Interviewer: An asparagine sits between a strand and a helix in our target site, on a bacterial HPr-rel-A system PqqD family protein. The binder is an antibody Fv.

The target sequence is: MTTRIKDLAVSDNGFVFDPYSGSSFTTNAVGLHIIRRLQANASRSAILQSLDERFEGLTETLDRDLDDFLLVLRQQKLVDPDFRL

The starting design is: VH: QITLKESGPTLVKPTQTLTLTCTVSGFSLTSFGVNWIRQPPGKALEWLGVIWQEGSKDYNAAFMSRLTITKDNSKNQVVLTMNNMDPVDTATYYCARGLHPLVHLGLAYWGQGTLVTVSS VL: DIQMTQSPSSLSASVGDRVTITCKASQDIFKFLAWYQQKPGKAPKLLIYDASTRHTGVPDRFSGSGYGTDFTFTISSLQPEDIATYFCQQLFGFPFTFGQGTKLEIK

Backbone model:
């Protein structure tokens, strides 16, 4: 099921755990920010805006970083293969 | 082609400050963090710290009082500064990049390393 | 800090032998462990990440397993080019500590 993002256990140190599948990963501050905004149902533009506001110096690569993270989520089967923001 | 290359002095006197530069190519410092690791001759690797793509840093607490990592995104350079060098700091110093921009999967790309000798 | 303890410190084996190296974490690190090969005068080479996933281009004879605190790295059939020092590294929490290494020799 592609919408299990809200069910993910996410810690402040960047540990992410899916209690249903047992899948997990650890991520840096940028990845942590993205997963929490996704849990809050933020739109793509809202995520990009909040990344730009919070993490100065990332403006030119923000779209790519978000797409790379969404690819991780697809690879972990936490979203559908064709999920889009 | 992803490359990292360490440069700087190979001989430093005790109490002096070491400055090493890691020059990167094939990826953007705005997308990946860069780690510094050292290895004393014949001994284990020691993780020193990382500067992340957004500029935040995580340091090994054992070195935190004398270690600073900075970067210049436009020059593709990451700089390690370590104060008050001692002969026990003699080691090969490496910069390295993780496999993934966000997820911690291990260090897939390493510079060739530079030996720094601390001696009178 | 999370301590990583490798066993054995050194190992001598014949070509064709199965070689096993272990790494023990001082606390639960789940799957967040990598294995590296380092040849003299060279930087480490990433072999395994997430305890058991081979990095691209790593031969099938190299494998890893484990979860929690106890991890195992195996070379199924030792080759002459496998002479190296092998390290584990935990990537669960800072500092991202390494094991002290296992020096592998061919007898």
């Amino acid at each position: 099921m592609t919408t299990r993002i809200k069910d993910l256990a996410v810690s402040d140190n960047g540990f992410v755990f899916d209690p249903y599948s047992g899948s997990s990963f650890t991520t840096n501050a940028v990845g942590l920010h993205i997963i929490r905004r996704l849990q809050a149902n933020a739109s793509r533009s809202a995520i990009l805006q909040s990344l730009d506001e919070r993490f100065e110096g990332l403006t030119e690569t923000l779209d790519r970083d978000l797409d790379d993270f969404l690819l991780v989520l697809r690879q972990q089967k936490l979203v559908d293969p064709d999920f889009r923001l | 082609q992803i490359t990292l290359k360490e440069s700087g002095p190979t001989l430093v006197k005790p109490t002096q400050t070491l400055t090493l530069t890691c020059t990167v190519s094939g990826f953007s410092l705005t997308s990946f963090g860069v780690n510094w690791i050292r290895q004393p001759p014949g001994k284990a690797l020691e993780w020193l710290g990382v500067i992340w793509q957004e500029g935040s840093k995580d340091y090994n607490a054992a070195f935190m009082s004398r270690l600073t990592i900075t970067k210049d995104n436009s020059k593709n350079q990451v700089v390690l500064t370590m104060n008050n060098m001692d002969p026990v700091d003699t080691a090969t110093y490496y910069c390295a990049r993780g496999l993934h921009p966000l997820v911690h999967l291990g260090l897939a790309y390493w510079g060739q390393g530079t030996l720094v000798t601390v001696s009178s | 800090d999370i301590q990583m303890t490798q066993s054995p410190s050194s190992l001598s084996a014949s070509v064709g032998d199965r070689v096993t190296i272990t790494c023990k974490a001082s606390q639960d690190i789940f799957k967040f462990l990598a294995w590296y090969q380092q040849k003299p005068g060279k930087a480490p080479k990433l072999l395994i990440y997430d305890a058991s996933t081979r990095h691209t281009g790593v031969p099938d004879r190299f494998s890893g397993s484990g979860y929690g605190t106890d991890f195992t790295f195996t070379i199924s059939s030792l080759q002459p080019e496998d002479i190296a020092t092998y390290f584990c590294q935990q990537l669960f929490g800072f500092p991202f500590t390494f094991g002290q290494g296992t020096k592998l020799e061919i007898k």

How does the antibody meet that asparagine?

Designer: It is Asn28, contacted by CDR-H2 and CDR-H3. Numbering runs sequentially along each chain; antibody residues carry VH or VL, and unmarked residues are the target's. All the structures and outcomes here are predictions, with no experimental measurements behind them.

Interviewer: VH Trp52, in CDR-H2, rests against Asn28. What does VH p.Trp52Glu do?

Designer: The modelled interaction gets weaker, so the starting design remains the parent, the one we build on. No reliable pose emerges, and the loss of ring packing is only a possible cause.

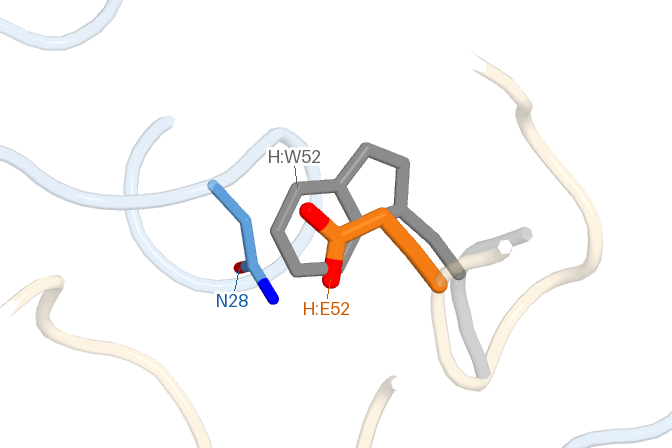
VH p.Trp52Glu beside Asn28, with the old side chain gray, the new one orange and the target blue. Each close-up shows one of several predicted models, with close polar atoms joined by dashes; the text follows the consensus of the predictions, so the two can differ.

Interviewer: In CDR-H1, VH Thr30's backbone hydrogen-bonds to Thr61; in CDR-H3, VH Val103 touches Phe25 and Val72. What about VH p.Thr30Asp/p.Val103Leu?

Designer: It underperforms badly in silico and is dropped. The complex cannot be placed with confidence, and I can't separate the added charge from the longer hydrophobic side chain.

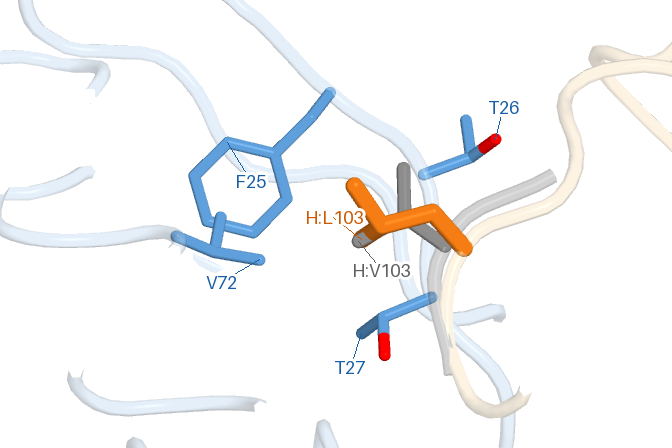
VH p.Val103Leu with target Phe25, Thr26, Thr27 and Val72.

Interviewer: VL Phe32, in CDR-L1, lies against Phe15, Ser24, Phe25 and Thr26. How does VL p.Phe32Gln fare?

Designer: It outperforms the parent in silico and replaces it. The glutamine hydrogen-bonds to Ser24, and nearby VL Phe30 gains contact with Phe17. An amide may suit this strand's hydroxyl groups better than a ring does.

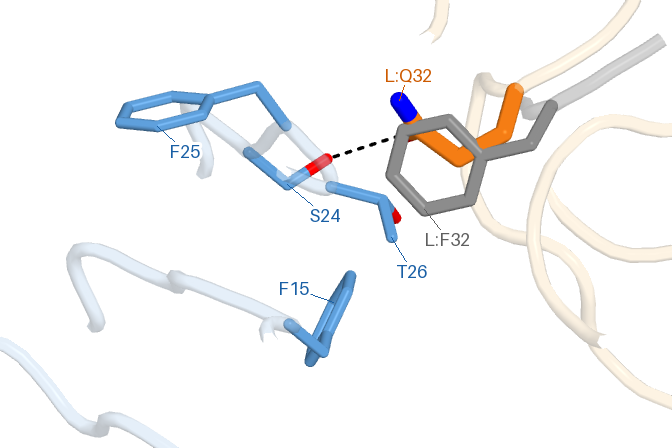
VL p.Phe32Gln with target Phe15, Ser24, Phe25 and Thr26.

Interviewer: Take VH p.Gly55Asn/p.Leu102Phe/p.His104Pro. The CDR-H2 glycine has no lasting contact. In CDR-H3, the leucine's backbone bonds to Thr27 and Asn28 while it nestles against Val30, Gly31 and Phe69, and the histidine pairs backbones with Thr26.

Designer: Predicted binding gets much weaker, with no dependable pose, so the parent stays. Proline lacks a backbone NH and could disrupt the pairing with Thr26, though this design doesn't isolate it.

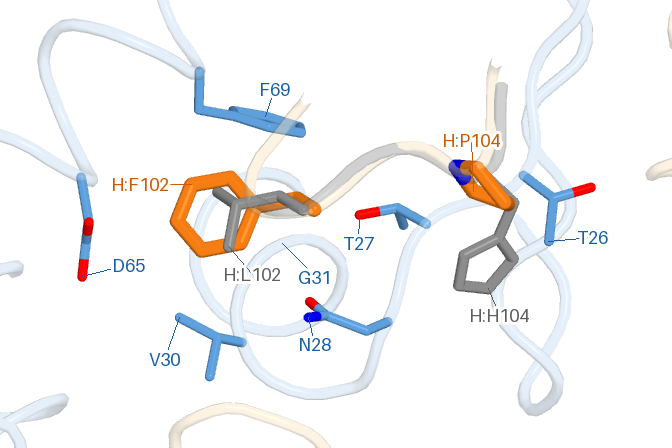
VH p.Leu102Phe/p.His104Pro with target Thr26, Asn28, Val30 and Phe69.

Interviewer: VL Lys31, in CDR-L1, hydrogen-bonds to Gln76 and the Ser24 backbone. What happens with VL p.Lys31Ala?

Designer: The prediction hardly moves, and the swap isn't kept. Alanine only grazes Ser24, but VL Gln32 picks up Phe25 and a bond to Thr26, which may compensate.

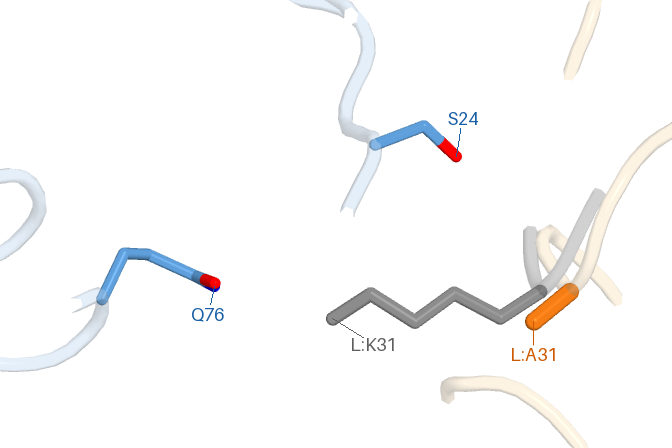
VL p.Lys31Ala with target Ser24 and Gln76.

Interviewer: And VH p.Val103Glu, where the valine meets Phe25 and Val72?

Designer: The modelled interaction gets far weaker, and valine stays. There is no trustworthy structure to inspect, but burying a carboxylate among those nonpolar side chains would probably be costly.

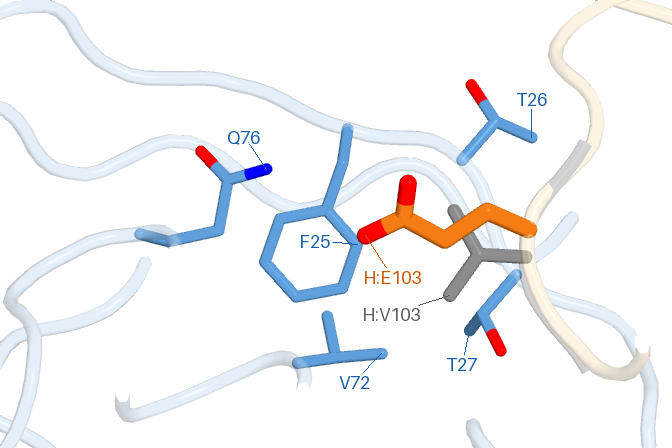
VH p.Val103Glu with target Phe25, Val72 and Gln76.

Interviewer: In CDR-H3, VH Pro101 touches Asp68 and bonds through its backbone to Asn28, while VH His104 lies along Thr26 to Asn28. What comes of VH p.Pro101Lys/p.His104Tyr?

Designer: A stronger modelled interaction, and a new parent. The lysine forms salt bridges with Asp65 and Asp68, although the positive Arg64 is close. The tyrosine keeps the Thr26 pairing and adds a bond to the Thr27 backbone. Either swap could supply the gain.

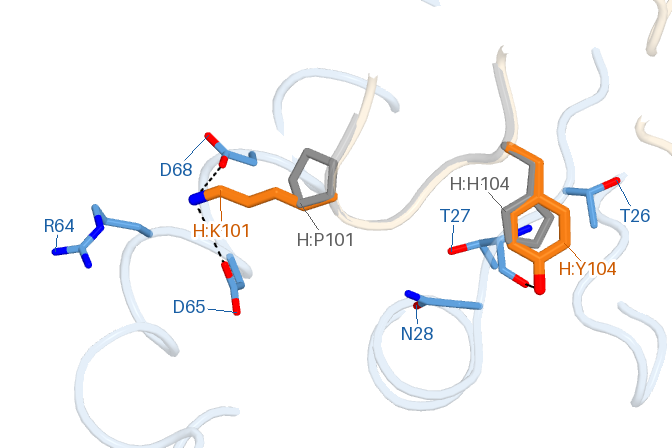
VH p.Pro101Lys/p.His104Tyr with target Thr26, Thr27, Arg64, Asp65 and Asp68.

Interviewer: VL Gln32 bonds to Ser24. What does the shorter amide of VL p.Gln32Asn do?

Designer: It underperforms in silico, so glutamine stays. Asparagine still bonds to Ser24, and some contacts even appear elsewhere, so the contacts don't explain the decline.

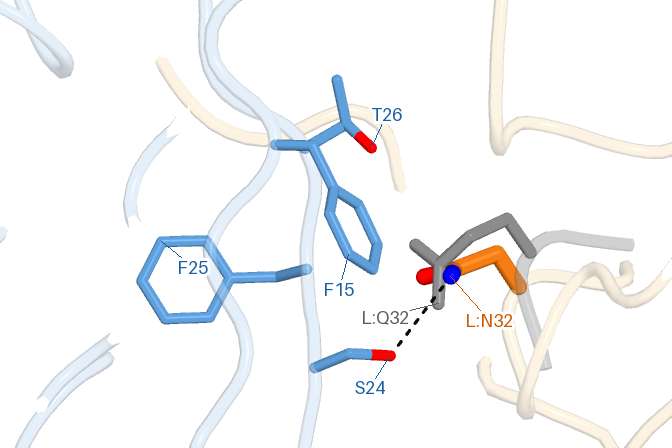
VL p.Gln32Asn with target Phe15, Ser24, Phe25 and Thr26.

Interviewer: What about VH p.Leu102Phe alone? The leucine sits against Val30, Gly31 and Phe69.

Designer: The modelled interaction gets stronger, and the swap is carried forward. Phenylalanine retains those contacts and the backbone bonds, and also presses against Asn28, Asp65 and Asp68. It probably fills the space between the helices more fully. That suggests the earlier triple swap suffered from its other changes, though its parent differs.

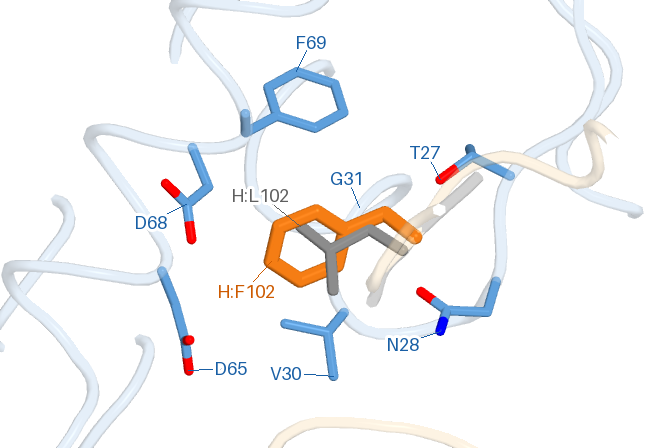
VH p.Leu102Phe with target Val30, Gly31, Asp65, Asp68 and Phe69.

Interviewer: VL Lys31 now bonds just to the Ser24 backbone. How does VL p.Lys31Gln compare?

Designer: It comes out level in silico and isn't adopted. Glutamine keeps that bond, adds one to the Ser24 side chain and touches Ser23. Meanwhile VH Val103 loses Val72, perhaps offsetting any gain.

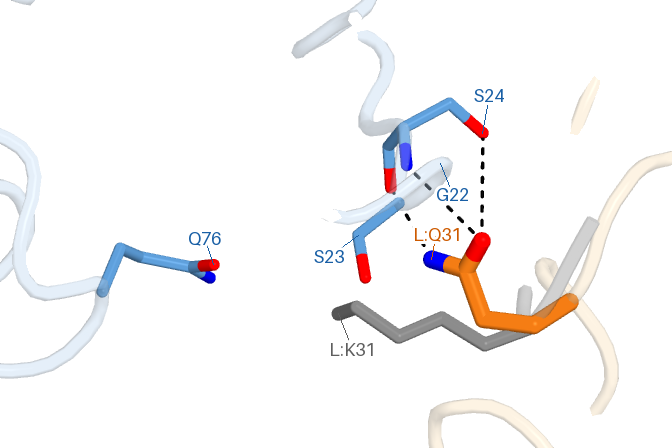
VL p.Lys31Gln with target Gly22, Ser23, Ser24 and Gln76.

Interviewer: Now VH p.Trp52Glu/p.Leu105Arg comes with VL p.Lys31Gln. The tryptophan touches Asn28, the CDR-H3 leucine has no persistent contact, and the lysine bonds to Ser24.

Designer: Together they outperform the parent in silico, and all are kept. VH Glu52 hydrogen-bonds to Asn28, VH Arg105 to Gln76, and VL Gln31 to Ser24, while VH Phe102 reaches Ile34. Alone, on earlier parents, the glutamate is unfavorable and the glutamine neutral. The arginine or the changed surroundings may make the difference, but no design isolates the cause.

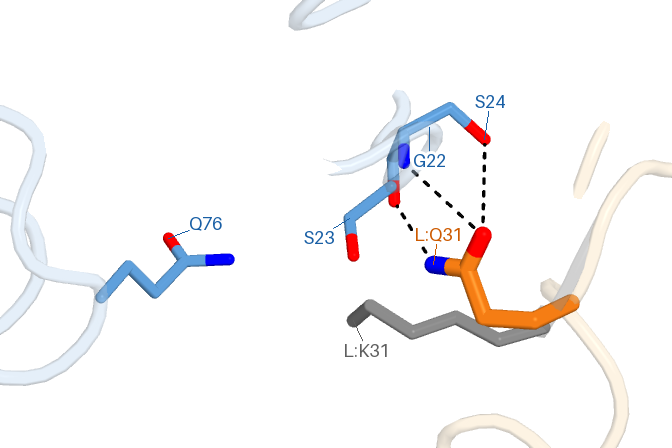
VL p.Lys31Gln, from the combined design, with target Gly22, Ser23, Ser24 and Gln76.

Interviewer: In this parent, VH Thr30 touches Leu58 and bonds to Thr61. What follows from VH p.Thr30His?

Designer: Predicted binding is about the same, so threonine remains. Histidine bonds to the Gly57 backbone instead, apparently an even trade along this target loop.

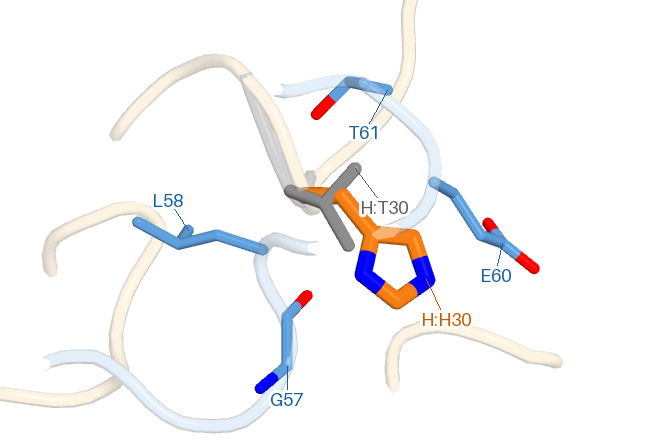
VH p.Thr30His with target Gly57, Leu58, Glu60 and Thr61.

Interviewer: VL Gln32 now bonds to Ser24 and Thr26 and leans on Phe25. What does VL p.Gln32Tyr give?

Designer: A far weaker modelled interaction, and the swap is discarded. The pose is uncertain, but a rigid ring probably cannot reproduce the amide's bonds. That fits glutamine's earlier advantage over phenylalanine.

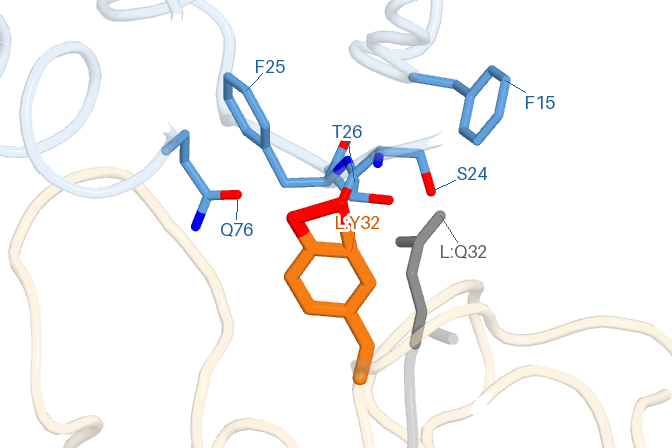
VL p.Gln32Tyr with target Phe15, Ser24, Phe25 and Thr26.

Interviewer: VH Val103 currently touches Phe25. And with VH p.Val103Tyr?

Designer: There is no real change in silico, and the parent stands. Tyrosine reaches Phe25, Thr27, Phe69 and Val72 and bonds to Gln76. However, VH Arg105 loses its bond to Gln76, and VH Glu52 its bond to Asn28. A ring fits here, but its gains seem to be cancelled elsewhere.

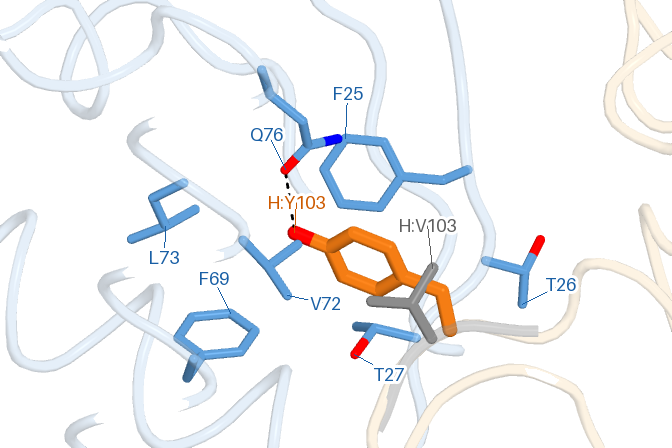
VH p.Val103Tyr with target Phe25, Thr27, Phe69, Val72 and Gln76.

Interviewer: Consider VH p.Thr30Val/p.Tyr104Asn with VL p.Gln32Lys. The threonine contacts Leu58 and Thr61, the tyrosine covers Thr26 to Asn28, and the glutamine bonds to Ser24 and Thr26.

Designer: That design underperforms by a wide margin in silico and is set aside. VH Val30 touches only Gly57. VH Asn104 holds Thr26 but gives up Thr27 and Asn28, and VL Lys32 meets Phe25 without the glutamine's bonds. Any of these losses could contribute.

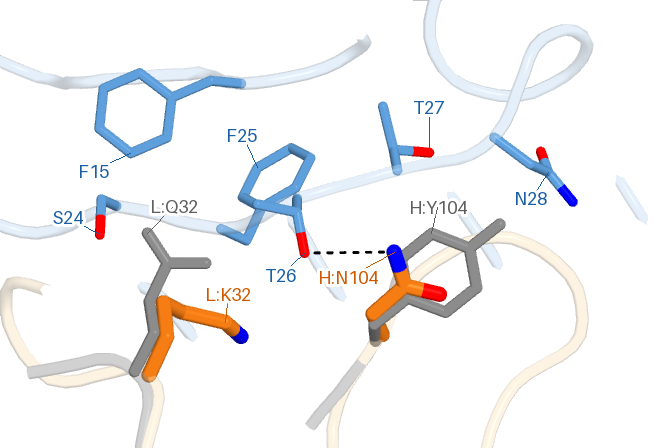
VH p.Tyr104Asn and VL p.Gln32Lys with target Phe15 and Ser24 through Asn28.

Interviewer: VH Lys101 has salt bridges to Asp65 and Asp68, near Arg64. What does the reversal VH p.Lys101Pro do?

Designer: The modelled interaction holds steady, and lysine stays. Proline loses the bridges but regains the backbone bond to Asn28 and avoids repulsion from Arg64. The bridges seem to offer little net benefit here.

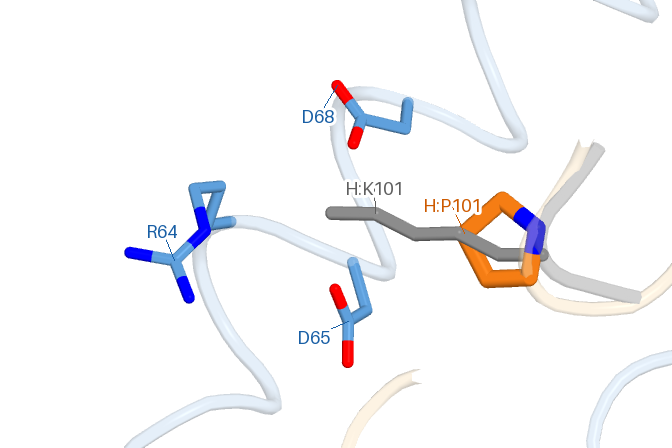
VH p.Lys101Pro with target Arg64, Asp65 and Asp68.

Interviewer: What about VH p.Tyr104His with VL p.Phe92Leu? The tyrosine spans Thr26 to Asn28; the phenylalanine, in CDR-L3, touches Phe15 and bonds through its backbone to Thr26.

Designer: The pair matches the parent in silico and isn't kept. Leucine preserves the phenylalanine's contacts, and histidine covers less of the target but still pairs with Thr26. The retained backbone bonds may explain the tolerance.

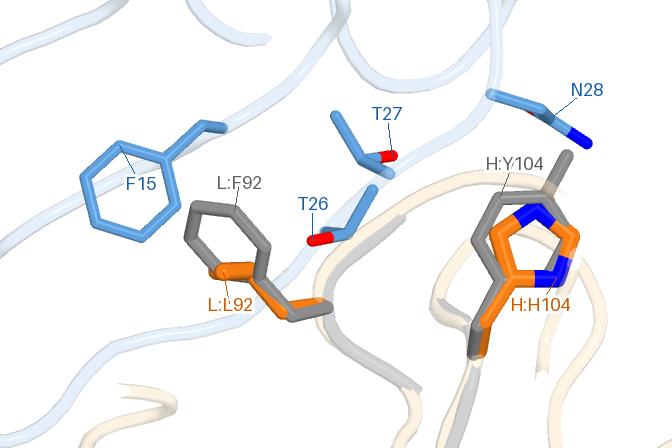
VH p.Tyr104His and VL p.Phe92Leu with target Phe15, Thr26, Thr27 and Asn28.

Interviewer: Which design is best overall?

Designer: The one carrying VH p.Trp52Glu/p.Pro101Lys/p.Leu102Phe/p.His104Tyr/p.Leu105Arg and VL p.Lys31Gln/p.Phe32Gln. It far outperforms the start in silico, with a confidently predicted interface.

Its sequence is: VH: QITLKESGPTLVKPTQTLTLTCTVSGFSLTSFGVNWIRQPPGKALEWLGVIEQEGSKDYNAAFMSRLTITKDNSKNQVVLTMNNMDPVDTATYYCARGLHKFVYRGLAYWGQGTLVTVSS VL: DIQMTQSPSSLSASVGDRVTITCKASQDIFQQLAWYQQKPGKAPKLLIYDASTRHTGVPDRFSGSGYGTDFTFTISSLQPEDIATYFCQQLFGFPFTFGQGTKLEIK

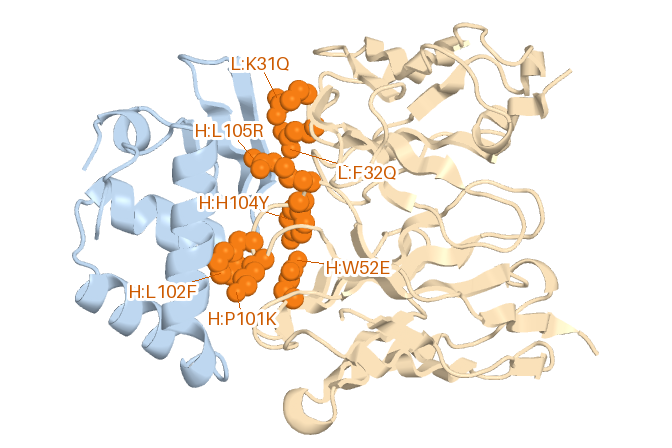
The whole final complex, with the target pale blue, the binder pale orange and side chains that differ from the start as orange spheres.

Interviewer: So what does this target want from a binder?

Designer: The predictions favor a CDR-H3 whose backbone pairs with Thr26 and Asn28, with phenylalanine at VH 102 filling the space by Val30, Gly31 and Phe69. They accept valine or tyrosine at VH 103 against Phe25, and tyrosine or histidine at VH 104. At VL 32 they prefer glutamine, bonding to Ser24 and Thr26, over a ring or a shorter amide.

Glutamate at VH 52 and arginine at VH 105 offer polar partners to Asn28 and Gln76, but have support only as part of a combination. There is more freedom at VH 30, VH 101 and VL 31, where the single swaps change little.

The predictions argue against glutamate at VH 103 and tyrosine at VL 32. Less certainly, because the evidence comes from combined swaps, they also disfavor proline or asparagine at VH 104 and lysine at VL 32.